# Reading a Predicted Interface on a VOC Domain-Containing Protein

Target, a VOC domain-containing protein from Bacteria: MKMNHVGIMVGDMDQAVEFYTQVLGLRLIMNNTKIIEERKTAIGRMCIAVFGEGFDSFNIAHMVTTDGIGVELFEMKHRAERHDLDFSRLGIFHFCLQTGDFETVMRKTEEYGGKVRMDVMRYHPDDDNKPAKMVYLEDPFGNLFELYSHSYEETYATDYE

Starting binder, a 63-residue minibinder: DLEEILYEAHEIVNELYYADIKAFFKLNRLANQMERAFDDGDEAEFLELYDEFVEEVEKAEKQ

Folding the sequences together gives this model.
């Protein structure tokens, strides 16, 4: 199996597209489209099966990472203003993006209405051969994400003998 | 009424989302502009955008 895409619920599509393109550098493929609730088409019936009757409408935008992973933004008509960060609930906890420029992304995150949650942490502060580092952030809607300096395998995989 | 026209415009765009991607991009932009005009209470702008929307639908049907 390959990772194909993730879906992210957002509070305002224009603000979200600005954040994910200007701060996180994602490429917009298909901009803001309103999908209405209807049973005439196969896609309309699929949306009702997924969201239930009464979702009324939602807006969607399609983006992609530099390595080809899709990111779909969803603004439901009937939505909370913000993601409730309640870690006692089950679900997707966060996503992670890789960058070489933590300072620029962290500064722009706050400039564009997000939040930097911690100081940058090095995974192996005593080993100069393992320089991997990370930070947790929030988008403007409280969706949690990380920045990694290195790939997942470089960060965690070891060839100790 | 304008709300019903706007609903039908989104319905047309949604059908093209799955069937005709080239017509979709142009009509989707127009439908979004109509919605902004509707939300702003700008009936004159809404009706101008709707005329353009209808013209583009007719152009797409000829292809």
């Amino acid at each position: 199996m390959k990772m194909n895409h993730v879906g992210i619920m957002v509070g305002d599509m224009d603000q979200a597209v600005e954040f994910y393109t200007q701060v996180l550098g994602l490429r917009l493929i298909m901009n803001n489209t309103k999908i209405i609730e209807e049973r005439k088409t196969a896609i309309g019936r699929m949306c009702i099966a997924v969201f239930g009757e009464g979702f009324d409408s939602f807006n969607i935008a399609h983006m992609v990472t530099t390595d080809g992973i899709g990111v779909e933004l969803f603004e439901m008509k009937h939505r909370a203003e913000r993601h409730d960060l309640d870690f006692s609930r089950l679900g997707i906890f966060h996503f992670c993006l890789q960058t070489g420029d933590f300072e620029t992304v962290m500064r722009k995150t706050e400039e564009y209405g997000g939040k930097v949650r911690m100081d940058v942490m090095r995974y192996h502060p005593d080993d100069d051969n393992k320089p991997a580092k990370m930070v947790y952030l929030e988008d403007p809607f409280g969706n949690l994400f990380e920045l990694y300096s290195h790939s997942y395998e470089e960060t965690y995989a070891t060839d100790y003998e | 009424d304008l709300e019903e026209i706007l609903y039908e415009a989104h319905e047309i765009v949604n059908e093209l989302y799955y069937a005709d991607i080239k017509a979709f991009f142009k009509l989707n932009r127009l439908a979004n502009q109509m919605e902004r005009a509707f939300d702003d209470g700008d009936e004159a702008e809404f009706l101008e955008l709707y005329d353009e929307f209808v013209e583009e639908v007719e152009k797409a049907e000829k292809q």

The structures and binding outcomes described here all come from computer prediction; none has been measured in a laboratory.

## Both helices of the binder

Q: Two mutations are made together in the starting design: Y7V on helix 1 and F24T on helix 2. Each replaces an aromatic side chain with a small one. How does the mutant fare?

A: It is a poorer predicted binder than the starting design, which stays the best design so far. The model settles on no reliable placement for either version against the target, so there are no contacts to explain the drop. Both mutations give up a large aromatic surface, but the result can't be assigned to one or the other.

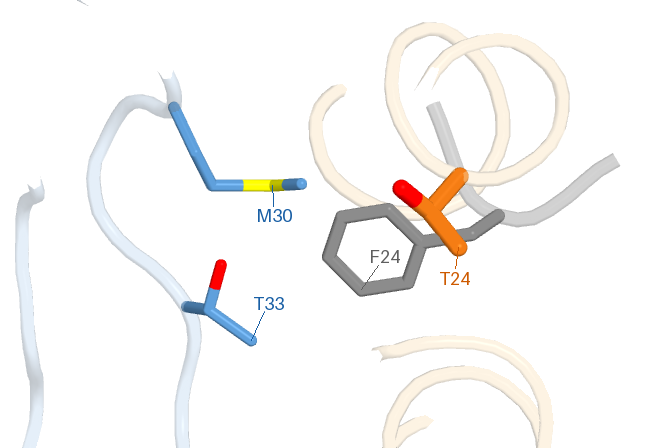
Close-up of F24T, with the old side chain in gray, the new one in orange and the target's Met30 and Thr33 in blue. Here and below, any dashes link polar atoms that lie close in one sampled model; some don't hold up in repeat predictions, and the text doesn't count them.

Q: N32S, on helix 2, swaps an amide side chain for a shorter hydroxyl. Does the binder's position 32 tolerate it?

A: The mutant comes out behind in the prediction, and the starting design remains the best design so far. Again neither version has a dependable pose. Serine is still polar but reaches less far than asparagine, which may matter; the model shows no contact that would confirm it.

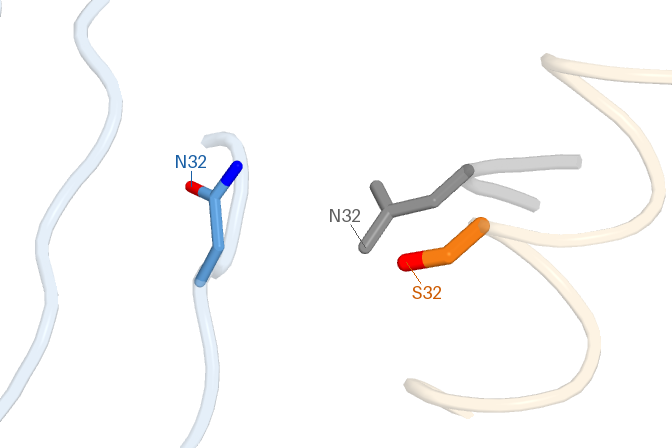
Close-up of N32S on the binder, with the target's own Asn32 drawn.

Q: Two mutations on helix 2 come together: F25W, which enlarges an aromatic side chain, and N32D, which turns a neutral amide into an acid. What does the pair do?

A: This mutant, too, is a poorer predicted binder, and the starting design is kept. With no trustworthy pose before or after, the contacts offer no explanation, and the two mutations can't be separated. What can be said is that position 32 has now been changed to serine alone and to aspartate in company, and neither mutant gains.

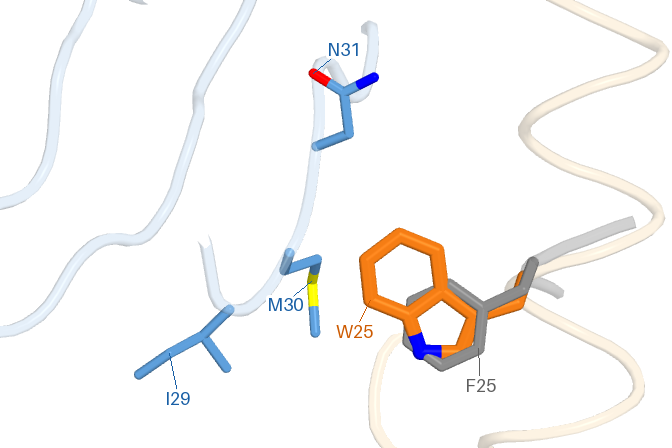
Close-up of F25W, with the target's Ile29, Met30 and Asn31 drawn.

## The middle of helix 1

Q: E11H, on helix 1, replaces an acidic side chain with the ring of histidine. How does the mutant compare with the starting design?

A: It comes out far ahead in the prediction and becomes the best design so far. The model now places the binder with confidence. His11 hydrogen-bonds to the target's Glu38 and lies against Glu38 and Lys40. A likely reason is charge: the original Glu11 would have put a second negative group near Glu38, and histidine removes it while still offering a polar partner.

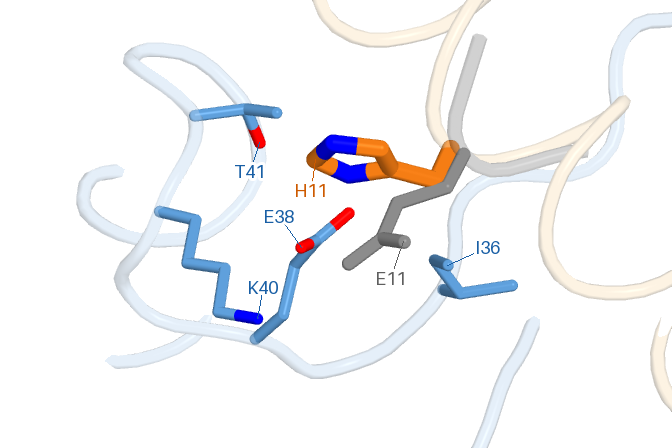
Close-up of E11H, with the target's Ile36, Glu38, Lys40 and Thr41 drawn.

Q: Y7L, one of the next mutations on helix 1, trades an aromatic side chain for a smaller, greasy one. Is the ring needed?

A: The mutant is a poorer predicted binder, so the design with His11 is carried forward. Both Tyr7 and Leu7 rest on the target's Ile36, and the binder's His10 even picks up a contact with that same isoleucine. The list of contacts therefore doesn't account for the loss. Leucine's lack of a broad, flat aromatic face is a possible reason.

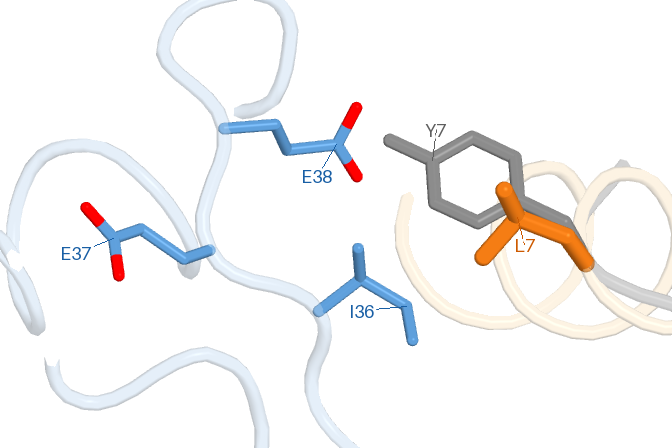
Close-up of Y7L, with the target's Ile36, Glu37 and Glu38 drawn.

## The loop and the start of helix 2

Q: Y17F, in the loop between the helices, removes a single hydroxyl group and leaves the ring. How much does that hydroxyl count?

A: Enough that the mutant comes out behind in the prediction; the best design so far is unchanged. Phe17 keeps the tyrosine's contacts with the target's Met30, Thr33, Ile35 and Ile43. What disappears is the hydrogen bond to the target's His62. Losing that polar contact, with the greasy ones intact, is the probable cause.

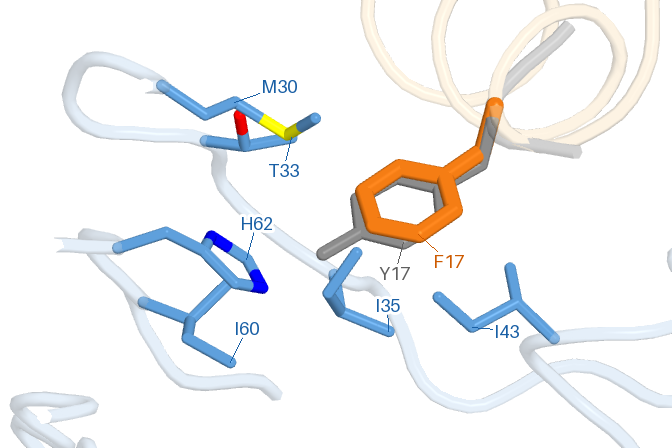
Close-up of Y17F, with the target's Met30, Thr33, Ile35, Ile43, Ile60 and His62 drawn.

Q: I21S, on helix 2, exchanges a greasy side chain for a small polar one. What follows?

A: The mutant is a better predicted binder and becomes the best design so far. Neither Ile21 nor Ser21 holds a lasting contact with the target, so any effect must be indirect. Elsewhere, the binder's Asn14 gains a contact with the target's Thr41, and Tyr17 gains one with Ile60. Those gains accompany the improvement, but how position 21 would bring them about isn't visible in the model.

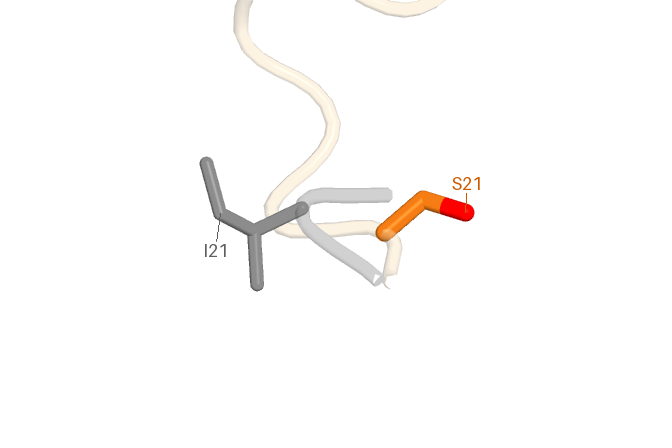
Close-up of I21S, where no target residue is close enough to be drawn.

Q: Two mutations arrive together: Y18A in the loop and F25D on helix 2. Both remove an aromatic side chain. What becomes of the design?

A: It comes out ahead in the prediction, and both mutations are carried forward in the new best design so far. On contacts alone this is surprising. Tyr18 had touched the target's Ala42 and Ile43, and Phe25 had touched Met30; neither Ala18 nor Asp25 keeps a steady contact. The interface doesn't explain the gain, and the pair can't be divided into a helpful and a neutral half.

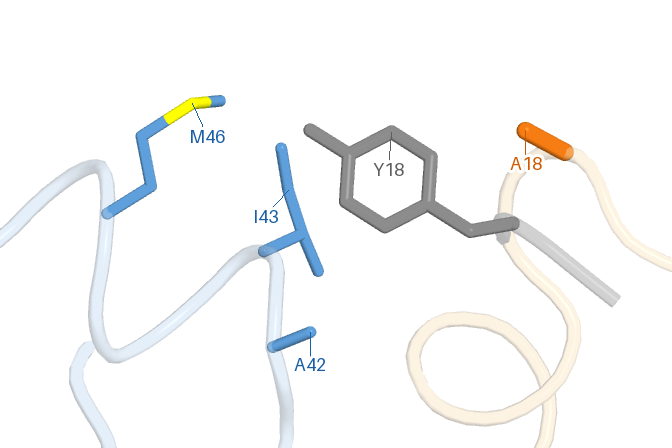
Close-up of Y18A, with the target's Ala42, Ile43 and Met46 drawn.

## The face of helix 1

Q: Y7M and H11Y are made together on helix 1. One replaces a ring with a flexible greasy chain; the other replaces histidine with a larger aromatic. How does the mutant do?

A: It is a far poorer predicted binder, and the best design so far stays. Met7 still touches the target's Ile36. Tyr11 reaches Ile36 and Glu38 but loses the hydrogen bond to Glu38 and the contact with Lys40. Three neighbors also lose contacts: Asn14 with Ile43, Glu15 with Thr41 and Tyr17 with Thr33. The larger ring at position 11 may fit less well here, though two mutations share the result.

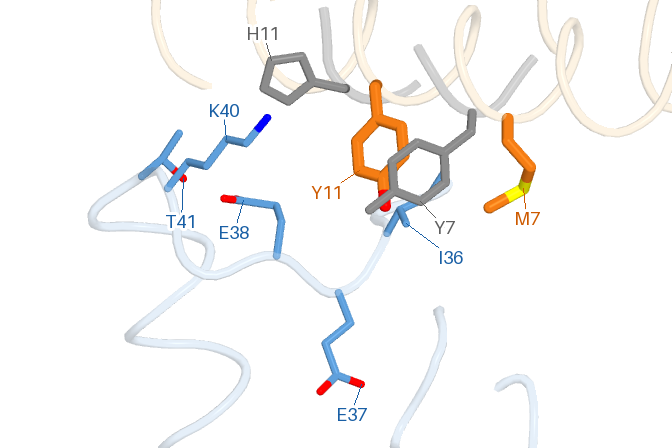
Close-up of H11Y and Y7M, with the target's Ile36, Glu37, Glu38, Lys40 and Thr41 drawn.

Q: H10R and H11Y, side by side on helix 1, are tried as a pair. Does the new partner change the picture?

A: The mutant falls far behind in the prediction, and the best design so far is kept. Arg10 touches the same target residues as His10 did, Lys34 and Ile36, but now brings a full positive charge close to a lysine. Tyr11 still rests on Glu38 and Lys40 and adds Ile36, yet the hydrogen bond to Glu38 is gone. Asn14 again loses Ile43, and Glu15 loses Thr41. Charge at position 10 and the lost hydrogen bond at 11 are both plausible reasons, and this mutant can't tell them apart.

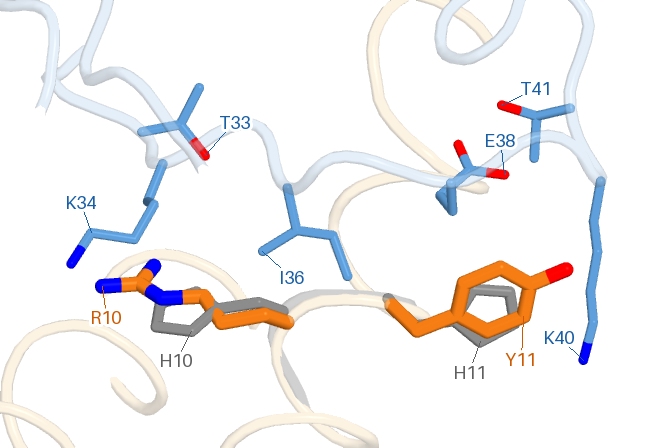
Close-up of H11Y and H10R, with the target's Thr33, Lys34, Ile36, Glu38, Lys40 and Thr41 drawn.

Q: Y7F, on helix 1, takes away only the hydroxyl of Tyr7. Does it matter?

A: Hardly: the mutant is about level with the best design so far, which is retained. Phe7 rests on the target's Ile36 just as Tyr7 does. The hydroxyl makes no recorded contact with the target, so its removal would be expected to cost little. Taken with the poorer prediction for Y7L, this suggests that the ring is the useful part.

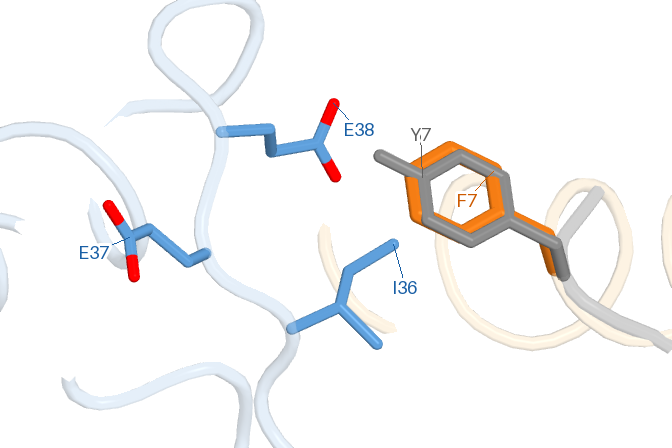
Close-up of Y7F, with the target's Ile36, Glu37 and Glu38 drawn.

## The far part of helix 2

Q: E35K, on helix 2, reverses a charge from negative to positive. What is the effect?

A: The mutant is a far poorer predicted binder, and the best design so far stands. Glu35 forms a salt bridge with the target's Lys34. A lysine there would set positive against positive, the likely reason for the fall. The model no longer finds a dependable pose for the mutant, so its actual contacts are unknown.

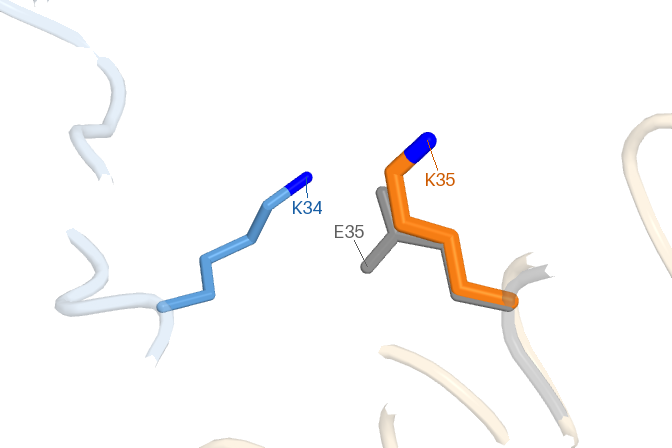
Close-up of E35K, the mutant laid onto the earlier design's pose, with the target's Lys34 drawn.

## Positions 11 and 32

Q: H11R on helix 1 and N32S on helix 2 are combined. How does the double mutant fare?

A: It comes out far behind in the prediction, leaving the best design so far in place. Arg11 gives up the contacts with the target's Glu38, touches Ile36 instead and sits near Lys40, a similarly charged neighbor. The side chain of the binder's Asn32 had hydrogen-bonded to the backbone of the target's Asn32; Ser32 has only a marginal contact there. Asn14 also loses Ile43. Either mutation could contribute.

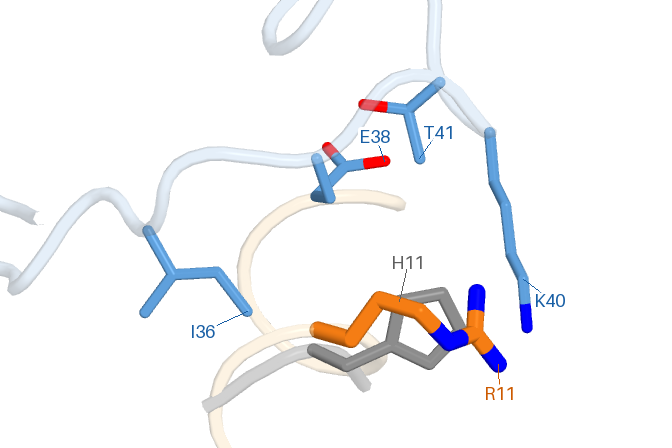
Close-up of H11R, from the mutant that also carries N32S, with the target's Ile36, Glu38, Lys40 and Thr41 drawn.

Q: H11R is now made by itself. Does it account for a drop on its own?

A: Yes: the single mutant is also a far poorer predicted binder, and the best design so far is unchanged. Arg11 touches the target's Ile36 and Glu38 but has neither the hydrogen bond to Glu38 nor the contact with Lys40. Contacts from Asn14 and Tyr17 to Ile43, and from Glu15 to Thr41, vanish as well. A positive side chain near Lys40 is a reasonable suspect.

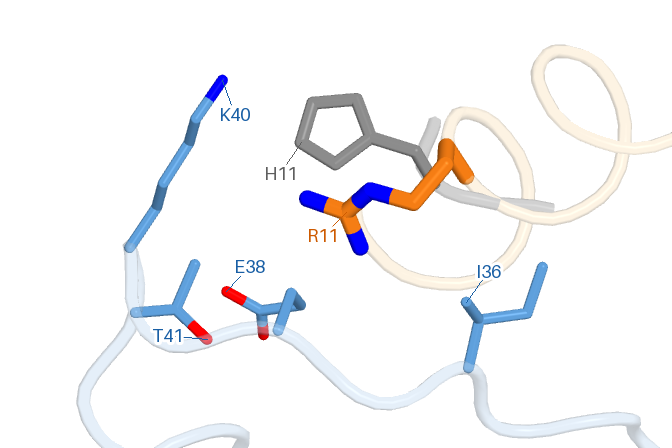
Close-up of H11R as a single mutation, with the target's Ile36, Glu38, Lys40 and Thr41 drawn.

## The loop at position 17

Q: E15Y, at the end of helix 1, and Y17W, in the loop, are made together. Can larger aromatics serve here?

A: Not in this pairing: the mutant is a far poorer predicted binder, and the best design so far remains. Tyr15 has no steady contact, where Glu15 had touched the target's Thr41. Trp17 keeps Met30, Ile35 and Ile43 but loses Thr33, Ile60 and the hydrogen bond to His62. His11 shifts to Ile36, losing its hydrogen bond to Glu38 and its contact with Lys40, and Asn14 loses Ile43. The missing bond to His62 may be part of the cause, but the two mutations share the blame.

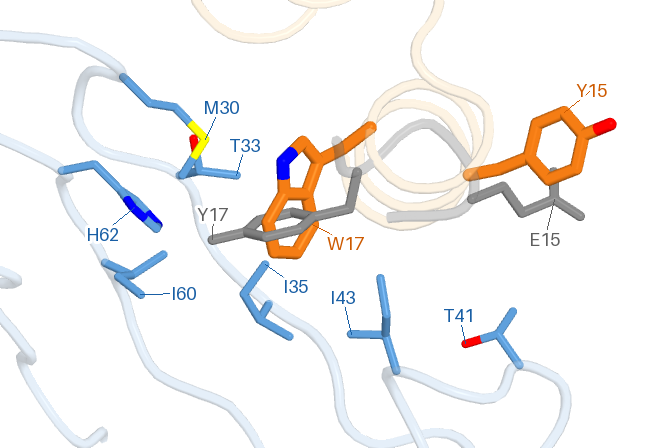
Close-up of Y17W and E15Y, with the target's Met30, Thr33, Ile35, Thr41, Ile43, Ile60 and His62 drawn.

Q: Y17H, in the same loop, puts a smaller, more polar ring in place of tyrosine. Does it do the same job?

A: The mutant comes out far behind in the prediction, so the best design so far is kept. His17 touches only the target's Met30; the contacts with Thr33, Ile35, Ile43 and Ile60 go, as does the hydrogen bond to His62. Asn14 loses Ile35 and Ile43, and Glu15 loses Thr41. Histidine is probably too small and too polar to cover this greasy patch.

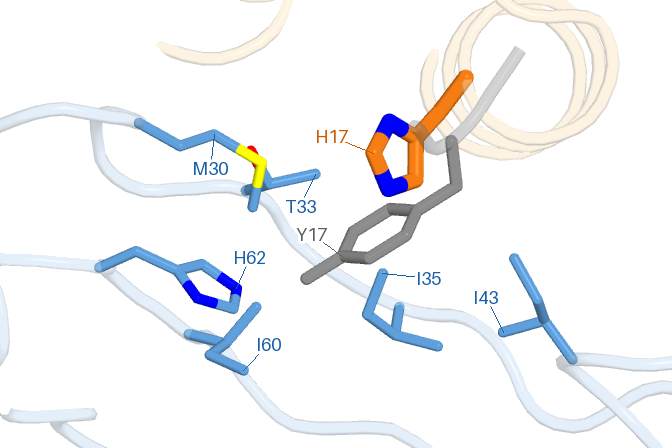
Close-up of Y17H, with the target's Met30, Thr33, Ile35, Ile43, Ile60 and His62 drawn.

## The design that results

The overall best design carries E11H, I21S, Y18A and F25D, and is a far better predicted binder than the starting design: DLEEILYEAHHIVNELYAADSKAFDKLNRLANQMERAFDDGDEAEFLELYDEFVEEVEKAEKQ

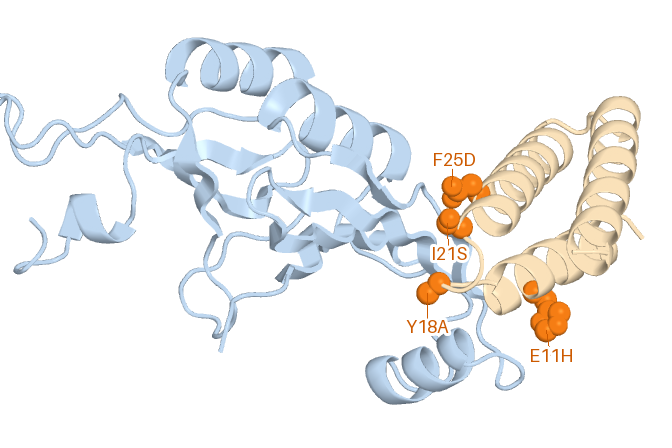
The whole final complex, with the target in pale blue, the binder in pale orange and the side chains that differ from the start shown as orange spheres.

## What this target wants from a binder

The predictions favor a tyrosine at binder position 17, where a ring covers the target's Met30, Thr33, Ile35, Ile43 and Ile60 while the side chain also hydrogen-bonds to His62. Phenylalanine keeps most of the first role and loses the second; histidine loses nearly all of both.

At position 11 they favor histidine, neutral or nearly so and able to hydrogen-bond to Glu38 beside Lys40. Arginine does badly there even alone; tyrosine does badly in two pairings. At position 7 an aromatic ring on Ile36 seems best, with or without its hydroxyl.

Position 35 calls for an acid facing the target's Lys34, and a positive charge is to be avoided. At position 32, asparagine is the safest choice, although the evidence comes partly from paired mutations and from models without a reliable pose.

Asn14, Phe24 and Asn28 also belong to the final predicted interface. Asn14 and Asn28 were never mutated, and Phe24 was changed only alongside Tyr7, so their contacts are a reason to keep them rather than proof of their worth. Positions 18, 21 and 25 seem not to need large greasy side chains, but why their replacements help remains open.